Biochemist: The surface this antibody Fv covers takes in the N-terminal helix and a neighboring strand of its target, a predicted nucleotidyltransferase.

The target sequence is: MSRIEQLNRELTRIVEVLIKEYQPEKIILFGSLATNQINEWSDIDLIVIKDTDKSFYERLEEVVKLAKPTIGTNIIVYIPKEIEEIKESMFYVEEILKKGKVIYERSKTMA

The starting Fv is: VH: QVQLQESGPGLVKPSQTLSLTCSFSGFPGTYANAEVGWIRQPSGKGLEWLAYINSVFPAVYNPSLKSRLTISKDTSKNQVSLKITSVTAADTAVYFCARTRSFAYAYWGQGTLVTVSS VL: DIQMTQSTSSLSASVGDRVTITCRASQRIDNDLAWYQQKPGKAVKLLIYYASRLQSGVPSRFSGSGSGTDYTLTISSLQQEDFATYFCQQYYSDIRTFGQGTKLEIK

Backbone model:
């Protein structure tokens, strides 16, 4: 199984688990997978946006317990208020807005 | 809920390029890493997988047809397109698009017939 | 490519019968196998994924089993609406392949 195939299977598994069990507002892929710079050392890098009253570390612990990554995976969980605070930052603008890929976003309209 | 709809030319002349479009609707949200694939079925025959695409990883093609196939995604229109160049009568089939859940094709369109004839 | 073989192209059975349809892969596929149902004039329907997991909304009379290279779809008590063609499909490889199909005729 190629590295690309391994990353595809693991990313799909993690995202589906988080959608089902964590129910985030949005998931954004960033880093080497988002920019097509995939190699044998590539990690999965995710921003998860979830409206919750839990602390930063509680959110991370919860998400890691659900995802149970088998490939190097970095997850950051922000609440919407925190996104408003960082949306002008160099990291958010350069790595998330310009280079990131939104891979899941909850529908705003209920069907 | 989730609906996939194929759109195609109906009739194509030999040696021309066949172009197909798969349109999506009814999603509860956007999921870019779900695979969208194309599958065809000649009359009275089985299913032949052609290609798949998602927004993250490179497209994958059936090796027996690879030089003739191009799959692409238009994120602005919620569409996936397939092109088959240099068609012959052997390309006459019903063409389906399908979308995965956990790598199995959980959502299928109804299919569109394409006939290659002079 | 991983070749998928359904050795029976057509079979006939009566309502109420137990029916099994077999599928063999040319190499081990680690249960990355789906079963689909196709009725004339209808969309293809996913029945089983990961060899044995029932897709939501599929009647419990359908079940899948097998491992390695040999897989089966079982219909425990055949119903009139089960008249269809059944395909297996592997997704172990990124090059997906289908079996040639088994047409199930009732009566």
């Amino acid at each position: 199984m190629s590295r690309i195939e391994q990353l595809n299977r693991e990313l799909t598994r993690i995202v589906e688990v988080l959608i089902k069990e964590y129910q985030p507002e949005k998931i954004i892929l960033f880093g080497s997978l988002a920019t097509n710079q995939i190699n044998e050392w590539s990690d999965i890098d995710l921003i998860v946006i979830k409206d919750t009253d839990k602390s930063f570390y509680e959110r991370l612990e919860e998400v890691v317990k659900l995802a149970k990554p088998t490939i190097g995976t970095n997850i950051i969980v922000y609440i919407p208020k925190e996104i408003e605070e960082i949306k002008e930052s160099m990291f958010y603008v350069e790595e998330i807005l310009k280079k990131g890929k939104v891979i899941y976003e909850r529908s705003k309209t209920m069907a | 809920q989730v609906q996939l709809q194929e759109s195609g030319p109906g009739l194509v002349k030999p040696s021309q390029t066949l172009s197909l479009t798969c349109s999506f609707s009814g999603f509860p949200g956007t999921y870019a890493n779900a695979e969208v694939g194309w599958i065809r079925q000649p009359s009275g025959k089985g299913l032949e997988w052609l290609a798949y695409i998602n927004s993250v990883f490179p497209a994958v093609y059936n090796p027996s047809l690879k030089s003739r196939l191009t799959i692409s995604k238009d994120t602005s229109k919620n569409q996936v397109s397939l092109k088959i160049t240099s068609v012959t009568a052997a390309d006459t089939a019903v063409y389906f698009c399908a979308r995965t859940r956990s790598f199995a094709y959980a959502y299928w369109g109804q299919g569109t017939l394409v006939t290659v004839s002079s | 490519d991983i070749q998928m073989t359904q050795s029976t192209s057509s079979l006939s059975a009566s309502v109420g019968d137990r029916v099994t349809i077999t599928c063999r892969a040319s190499q081990r596929i680690d249960n990355d196998l789906a079963w689909y149902q196709q009725k004339p004039g209808k969309a293809v329907k996913l029945l089983i994924y990961y060899a044995s997991r029932l897709q939501s909304g599929v009647p419990s009379r359908f079940s899948g089993s097998g491992s390695g290279t040999d897989y089966t779809l079982t219909i425990s008590s055949l119903q009139q609406e089960d008249f269809a063609t059944y395909f297996c499909q592997q997704y172990y490889s990124d090059i997906r392949t289908f079996g040639q199909g088994t047409k199930l005729e009732i009566k």

How should I read the comparisons?

Structural biologist: Every structure and outcome here is computed, and none is measured. Each design is made from the best so far, the incumbent, and compared with it. H: and L: mark the antibody's heavy and light chains, and target residues have no prefix. Numbering is sequential along each chain.

Biochemist: Take L:D32F in CDR-L1, where the aspartate forms a salt bridge with R9. What happens?

Structural biologist: Predicted affinity decreases, and the starting design stays. The variant cannot be placed reliably on the target, so its contacts are unknown, but removing the arginine's charge partner is a plausible cause.

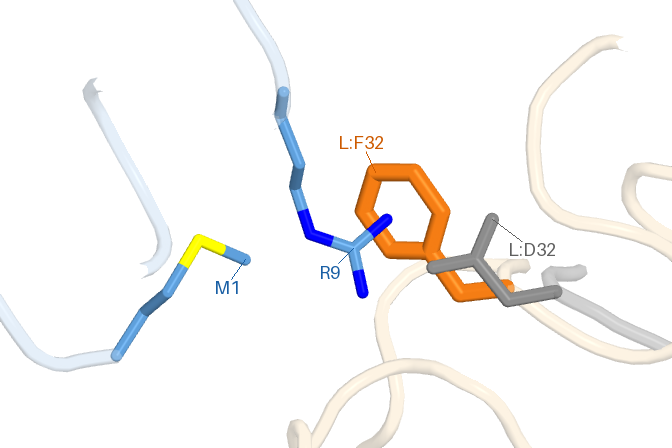
L:D32F is shown near M1 and R9, with the old side chain gray, the new one orange and target residues blue. Throughout, dashed lines are the polar contacts of just the one model drawn; some don't hold up in repeat predictions, and the text doesn't count them.

Biochemist: In CDR-H1, H:A32 rests against I103, and their backbones share a hydrogen bond. What about H:A32S?

Structural biologist: Computed binding goes up sharply, making this the incumbent. Serine keeps the backbone bond and adds a hydrogen bond to the backbone of V102. Its small hydroxyl probably satisfies a polar group along the strand without crowding it. Elsewhere, H:Y52 gains a hydrogen bond to N8, H:N33 trades its bond to T12 for contact with I103, and H:S102 loses a hydrogen bond to E16.

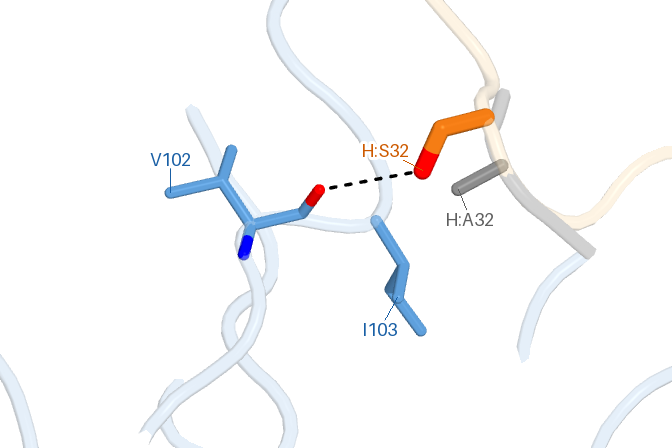
H:A32S is shown with V102 and I103.

Biochemist: H:S32A + L:D94E reverses that substitution at V102 and I103, and lengthens a CDR-L3 aspartate that lies against E5 with a backbone hydrogen bond. How does it fare?

Structural biologist: The pair is expected to reduce affinity. The V102 bond disappears and the accompanying rearrangements reverse, while L:E94 meets E5 much as aspartate does, still acid beside acid. I suspect the loss of serine, although the glutamate's own effect is not separated out.

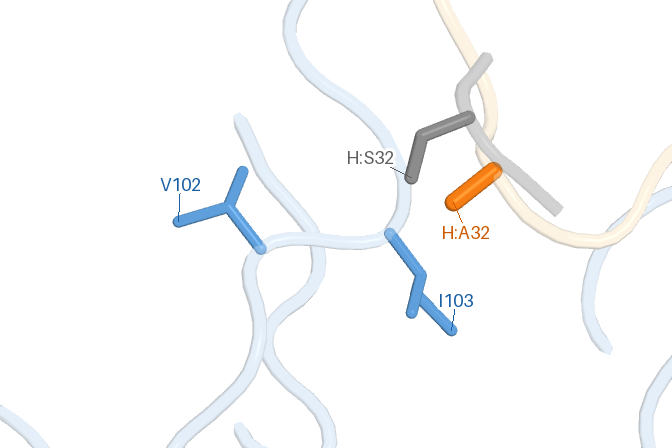
H:S32A is shown with V102 and I103.

Biochemist: And H:F103N? That CDR-H3 ring lies against R9 and T12.

Structural biologist: It is predicted to destabilize the complex. Asparagine only grazes T12 and E16, and L:Y91 loses its backbone hydrogen bond with R9, although L:Y92 gains contact with M1. A short amide probably cannot cover the helix as the broad ring does.

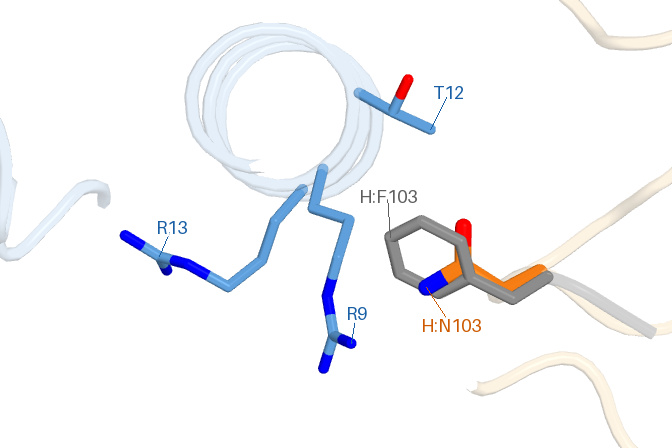
H:F103N appears beside R9, T12 and R13.

Biochemist: What does L:D32Y do at the position that forms the salt bridge with R9?

Structural biologist: Computed binding goes down steeply, and no dependable binding arrangement emerges. Both aromatic replacements fare poorly, which suggests that R9 favors a compact, negatively charged partner here and that a phenolic hydroxyl is no substitute.

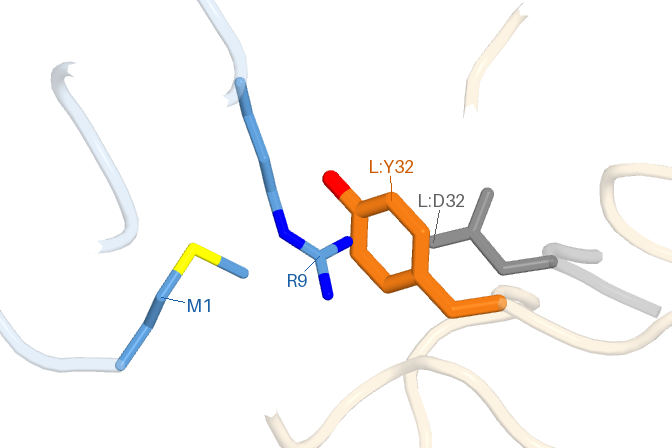
L:D32Y appears beside M1 and R9.

Biochemist: H:V56 in CDR-H2 nestles among L11, L29 and L33 of the target. What comes of H:V56I?

Structural biologist: Predicted affinity decreases. Isoleucine keeps L11 and L29 but touches I103 in place of L33. H:N33 leaves I103 and H:Y52 loses its bond to N8, while hydrogen bonds to T12 and E16 return. The chemistry is still hydrophobic, so the extra bulk may be nudging the loops out of their better fit.

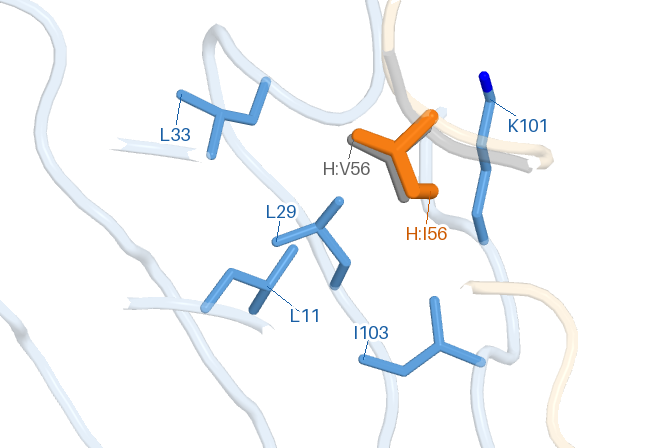
H:V56I is drawn among target residues L11, L29, L33, K101 and I103.

Biochemist: Consider H:G29S + H:Y31R in CDR-H1. The glycine skims the stretch from Y104 to S107, and the tyrosine covers V15, E16 and I19.

Structural biologist: Together they are predicted to be damaging. Both new residues touch Y104, and arginine keeps I19 and forms a salt bridge with E16. However, the V15 contact goes, as do hydrogen bonds from H:N54 to N8 and H:S102 to E16, while L:Y92 gains one with R9. The gains apparently do not repay the losses, but neither substitution can be blamed alone.

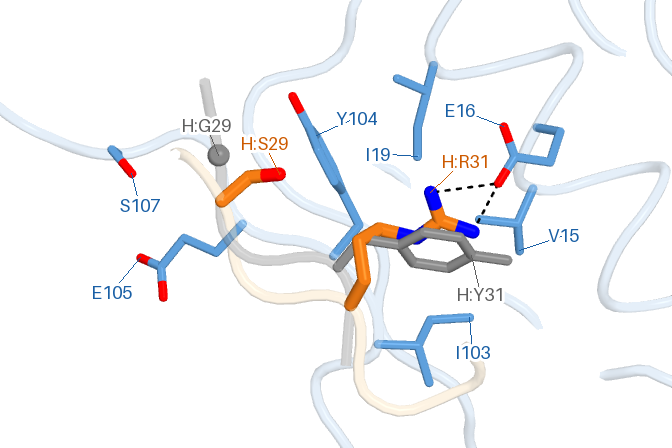
H:G29S and H:Y31R are shown with target residues including V15, E16, I19 and Y104.

Biochemist: H:P58 in CDR-H2 makes only glancing contact with I4. What about H:P58A?

Structural biologist: That is expected to reduce affinity greatly. The variant has no trustworthy placement, and so slight a contact does not explain the loss. Proline restricts the backbone, so it may hold its neighbors H:V56 and H:F57 in shape for the target's hydrophobic patch.

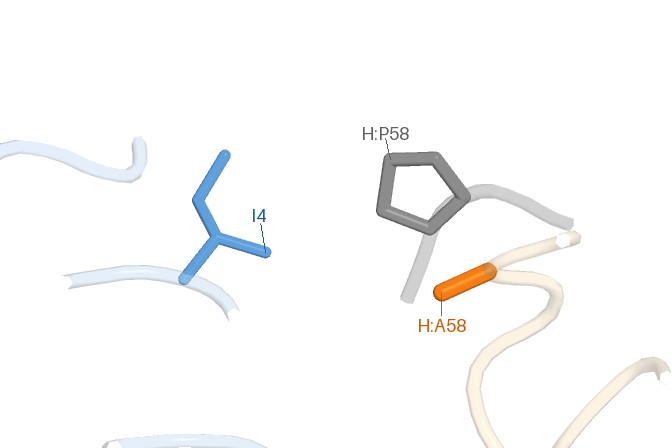
H:P58A is shown near I4, with the variant laid onto the incumbent's pose.

Biochemist: In CDR-L3, L:Y91 has a backbone hydrogen bond with R9. How does L:Y91W compare?

Structural biologist: It is predicted to stabilize the complex, and it joins H:A32S in the incumbent. The backbone bond persists, and L:R96 no longer sits close to R9. The larger ring may fit in a way that eases repulsion between those arginines.

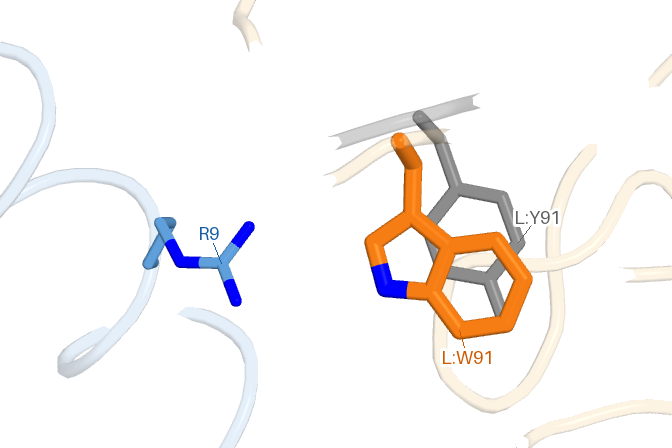
L:Y91W is drawn beside R9.

Biochemist: Here H:G29 has a backbone hydrogen bond with S107, and H:S102 in CDR-H3 has one with E16. What does H:G29A + H:S102A give?

Structural biologist: Computed binding goes down. H:A29 leans on Y104, H:P28 now bonds to the S107 backbone, and H:A102 retains the E16 bond. These contacts show no clear cause. Losing either glycine's flexibility or serine's polarity could matter.

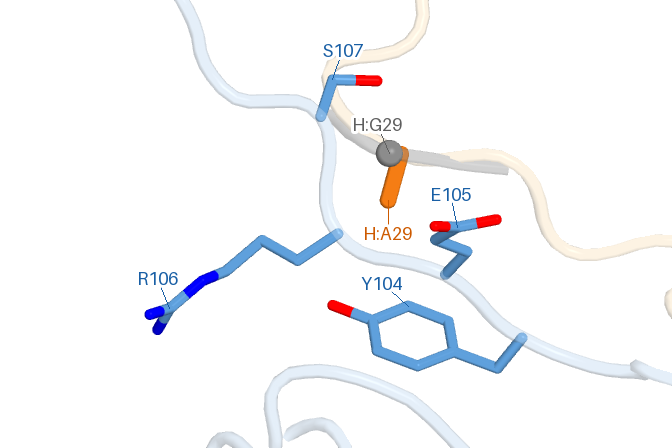
H:G29A is drawn with Y104, E105, R106 and S107.

Biochemist: What about H:F27W + L:S93L? The CDR-H1 phenylalanine just brushes S107, as the CDR-L3 serine does E5.

Structural biologist: Predicted affinity decreases markedly. Tryptophan finds no lasting contact with the target, leucine remains at the fringe of E5, and H:G29 loses its bond with S107. Added bulk may distort either loop, but I cannot apportion the effect.

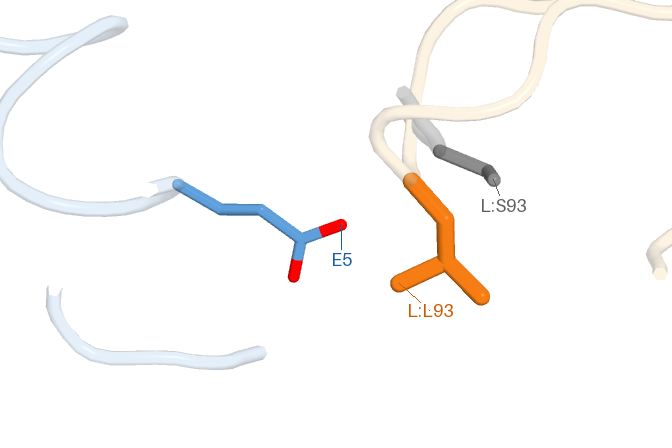
L:S93L appears near E5.

Biochemist: H:S55 in CDR-H2 makes a backbone hydrogen bond with K101. And H:S55D?

Structural biologist: It is predicted to be damaging. The backbone bond remains, and no salt bridge to the lysine appears. The contacts leave the loss unexplained, though a carboxylate may give up water here without gaining a partner.

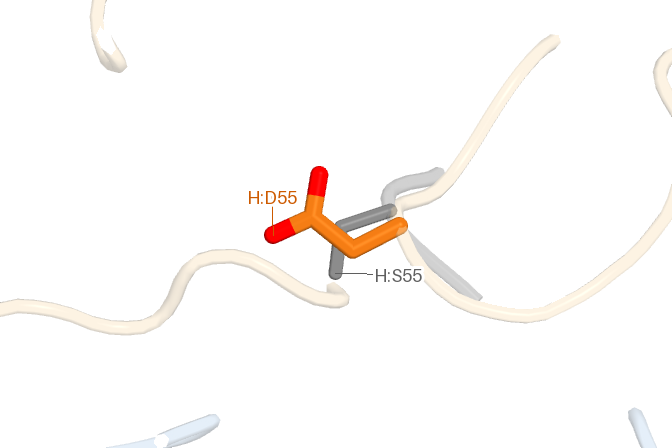
H:S55D is shown with no target residue close enough to draw.

Biochemist: How does H:Y31R fare alone? In this incumbent, the tyrosine covers V15, E16 and I19 and also hydrogen-bonds to E16.

Structural biologist: It is predicted to destabilize the complex severely. Arginine again forms the E16 salt bridge and touches I19 and Y104, and again the V15 contact and the bond between H:S102 and E16 are lost. This part of the helix seems to suit an aromatic ring better than a flexible side chain of complementary charge.

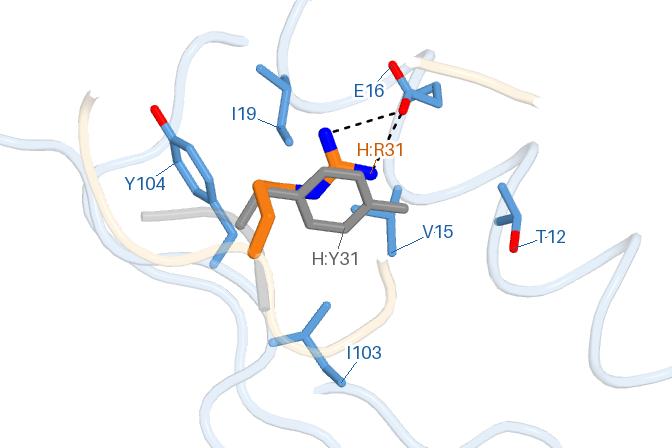
H:Y31R is shown among T12, V15, E16, I19, I103 and Y104.

Biochemist: H:Y52 in CDR-H2 hydrogen-bonds to N8. What follows from H:Y52T?

Structural biologist: Computed binding goes down a long way, and the modelled complex is too uncertain to read contacts from. Threonine also has a hydroxyl, but it probably cannot reach N8 or fill the space the ring leaves.

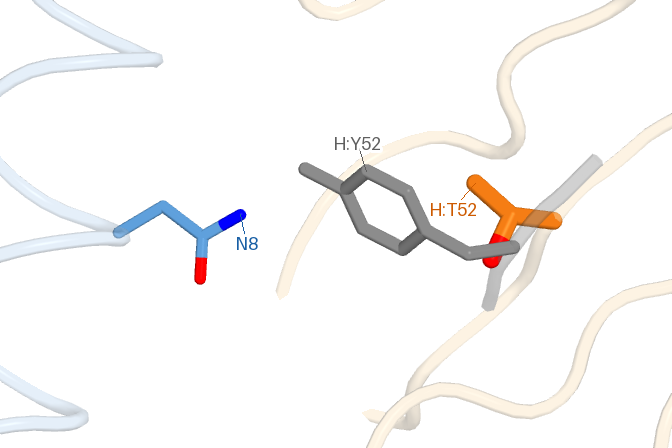
H:Y52T is drawn near N8.

Biochemist: Take H:S102N + L:Y92R. The serine has its backbone bond with E16, and the CDR-L3 tyrosine lightly touches M1 and R9.

Structural biologist: Predicted affinity increases, and both substitutions enter the incumbent. Asparagine keeps the E16 bond, while arginine brings a positive charge near R9, which would ordinarily be unfavorable. The contacts do not account for the gain, and this comparison alone credits neither substitution.

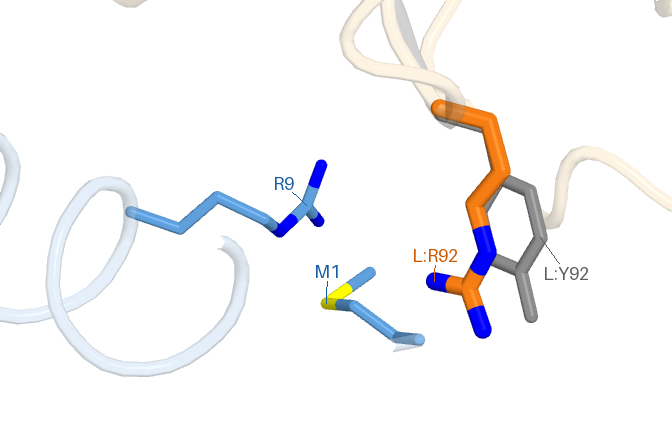
L:Y92R is drawn with M1 and R9.

Biochemist: What if H:N102S restores serine at that E16 contact, leaving L:R92 in place?

Structural biologist: That is expected to reduce affinity, so asparagine contributes in this background and stays. Both residues make the same backbone bond. Asparagine might favor a suitable loop shape, though the contacts cannot establish that.

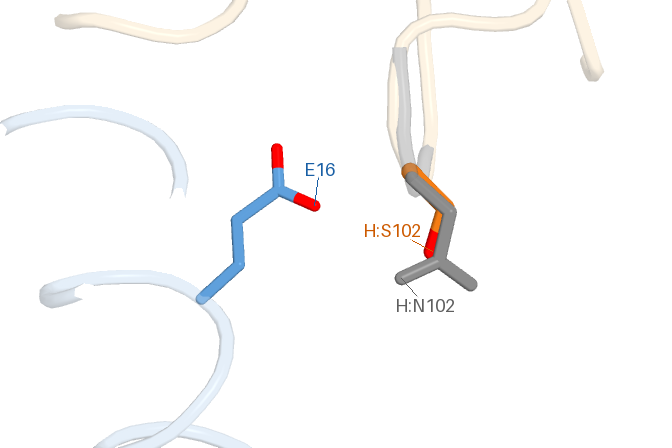
H:N102S appears beside E16.

Biochemist: H:R101 in CDR-H3 sits near K20, another positive charge. What does H:R101E do?

Structural biologist: It is predicted to be tolerated, with essentially no change, and the incumbent stays. The like-charge pairing goes, but glutamate only skirts E16 and forms no salt bridge with K20. Perhaps water screens the charges here, or one mild repulsion replaces another.

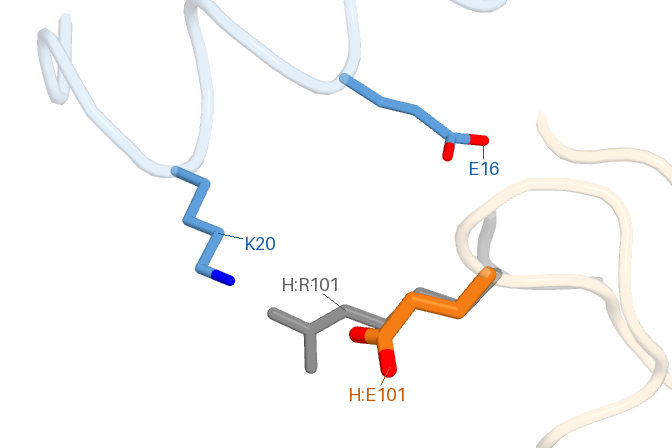
H:R101E is shown with E16 and K20.

Biochemist: And H:P28L + L:S93T? The CDR-H1 proline pairs backbone to backbone with S107, while the serine scarcely reaches E5.

Structural biologist: Computed binding goes down. Leucine loses that hydrogen bond and only brushes Y104 and S107, and threonine stays marginal at E5. A less well organized CDR-H1 is plausible, but the light-chain substitution may contribute too.

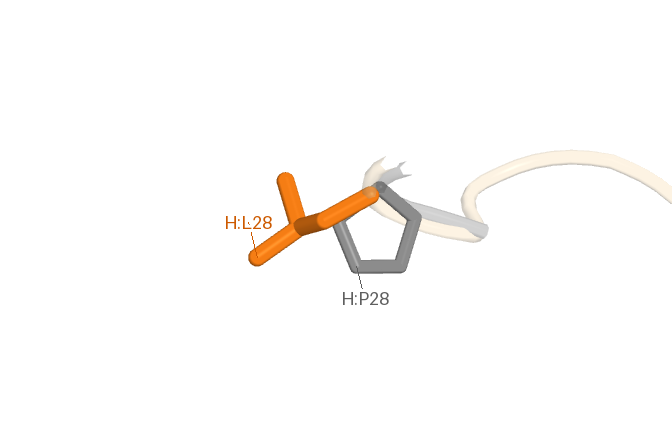
H:P28L appears with no target residue near enough to draw.

Biochemist: Which design ranks highest overall?

Structural biologist: The one carrying H:A32S + H:S102N + L:Y91W + L:Y92R. Its predicted affinity is far above that of the starting design, and its interface is modelled with confidence.

Its sequence is: VH: QVQLQESGPGLVKPSQTLSLTCSFSGFPGTYSNAEVGWIRQPSGKGLEWLAYINSVFPAVYNPSLKSRLTISKDTSKNQVSLKITSVTAADTAVYFCARTRNFAYAYWGQGTLVTVSS VL: DIQMTQSTSSLSASVGDRVTITCRASQRIDNDLAWYQQKPGKAVKLLIYYASRLQSGVPSRFSGSGSGTDYTLTISSLQQEDFATYFCQQWRSDIRTFGQGTKLEIK

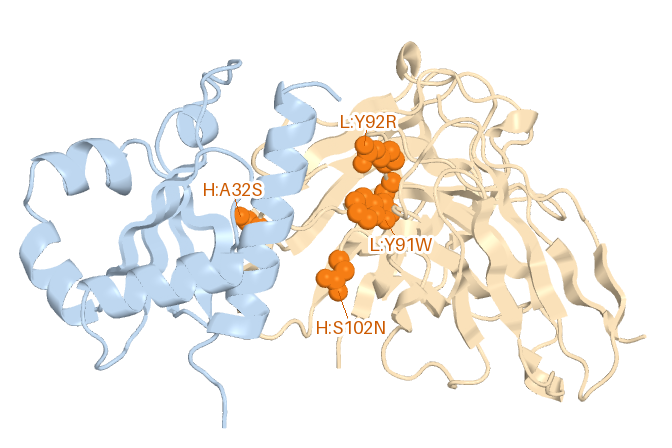
The whole final complex is shown with the target pale blue, the binder pale orange and side chains that differ from the start as orange spheres.

Biochemist: What does this target want from a binder, then?

Structural biologist: Along the strand and the loop beyond it, the predictions favor backbone pairing through H:P28, H:T30 and H:S32, with the small hydroxyl of H:S32 reaching V102. On the hydrophobic patch around L11, they favor valine over isoleucine at H:56, alongside the ring of H:F57 and with H:P58 retained.

Along the helix, they favor aromatic cover from H:Y31 and H:F103, the long reach of H:Y52 to N8, and asparagine at H:102 beside E16. Around R9, they favor an acidic L:D32 and tryptophan at L:91.

They argue against replacing that acid with a ring, exchanging the heavy chain's helix-facing aromatics for small or charged residues, and assuming that a residue with little target contact is free to change. Matching a nearby charge brings no predicted gain at H:31, H:55 or H:101, so the predictions favor preserving shape and backbone hydrogen bonds ahead of adding charge pairs.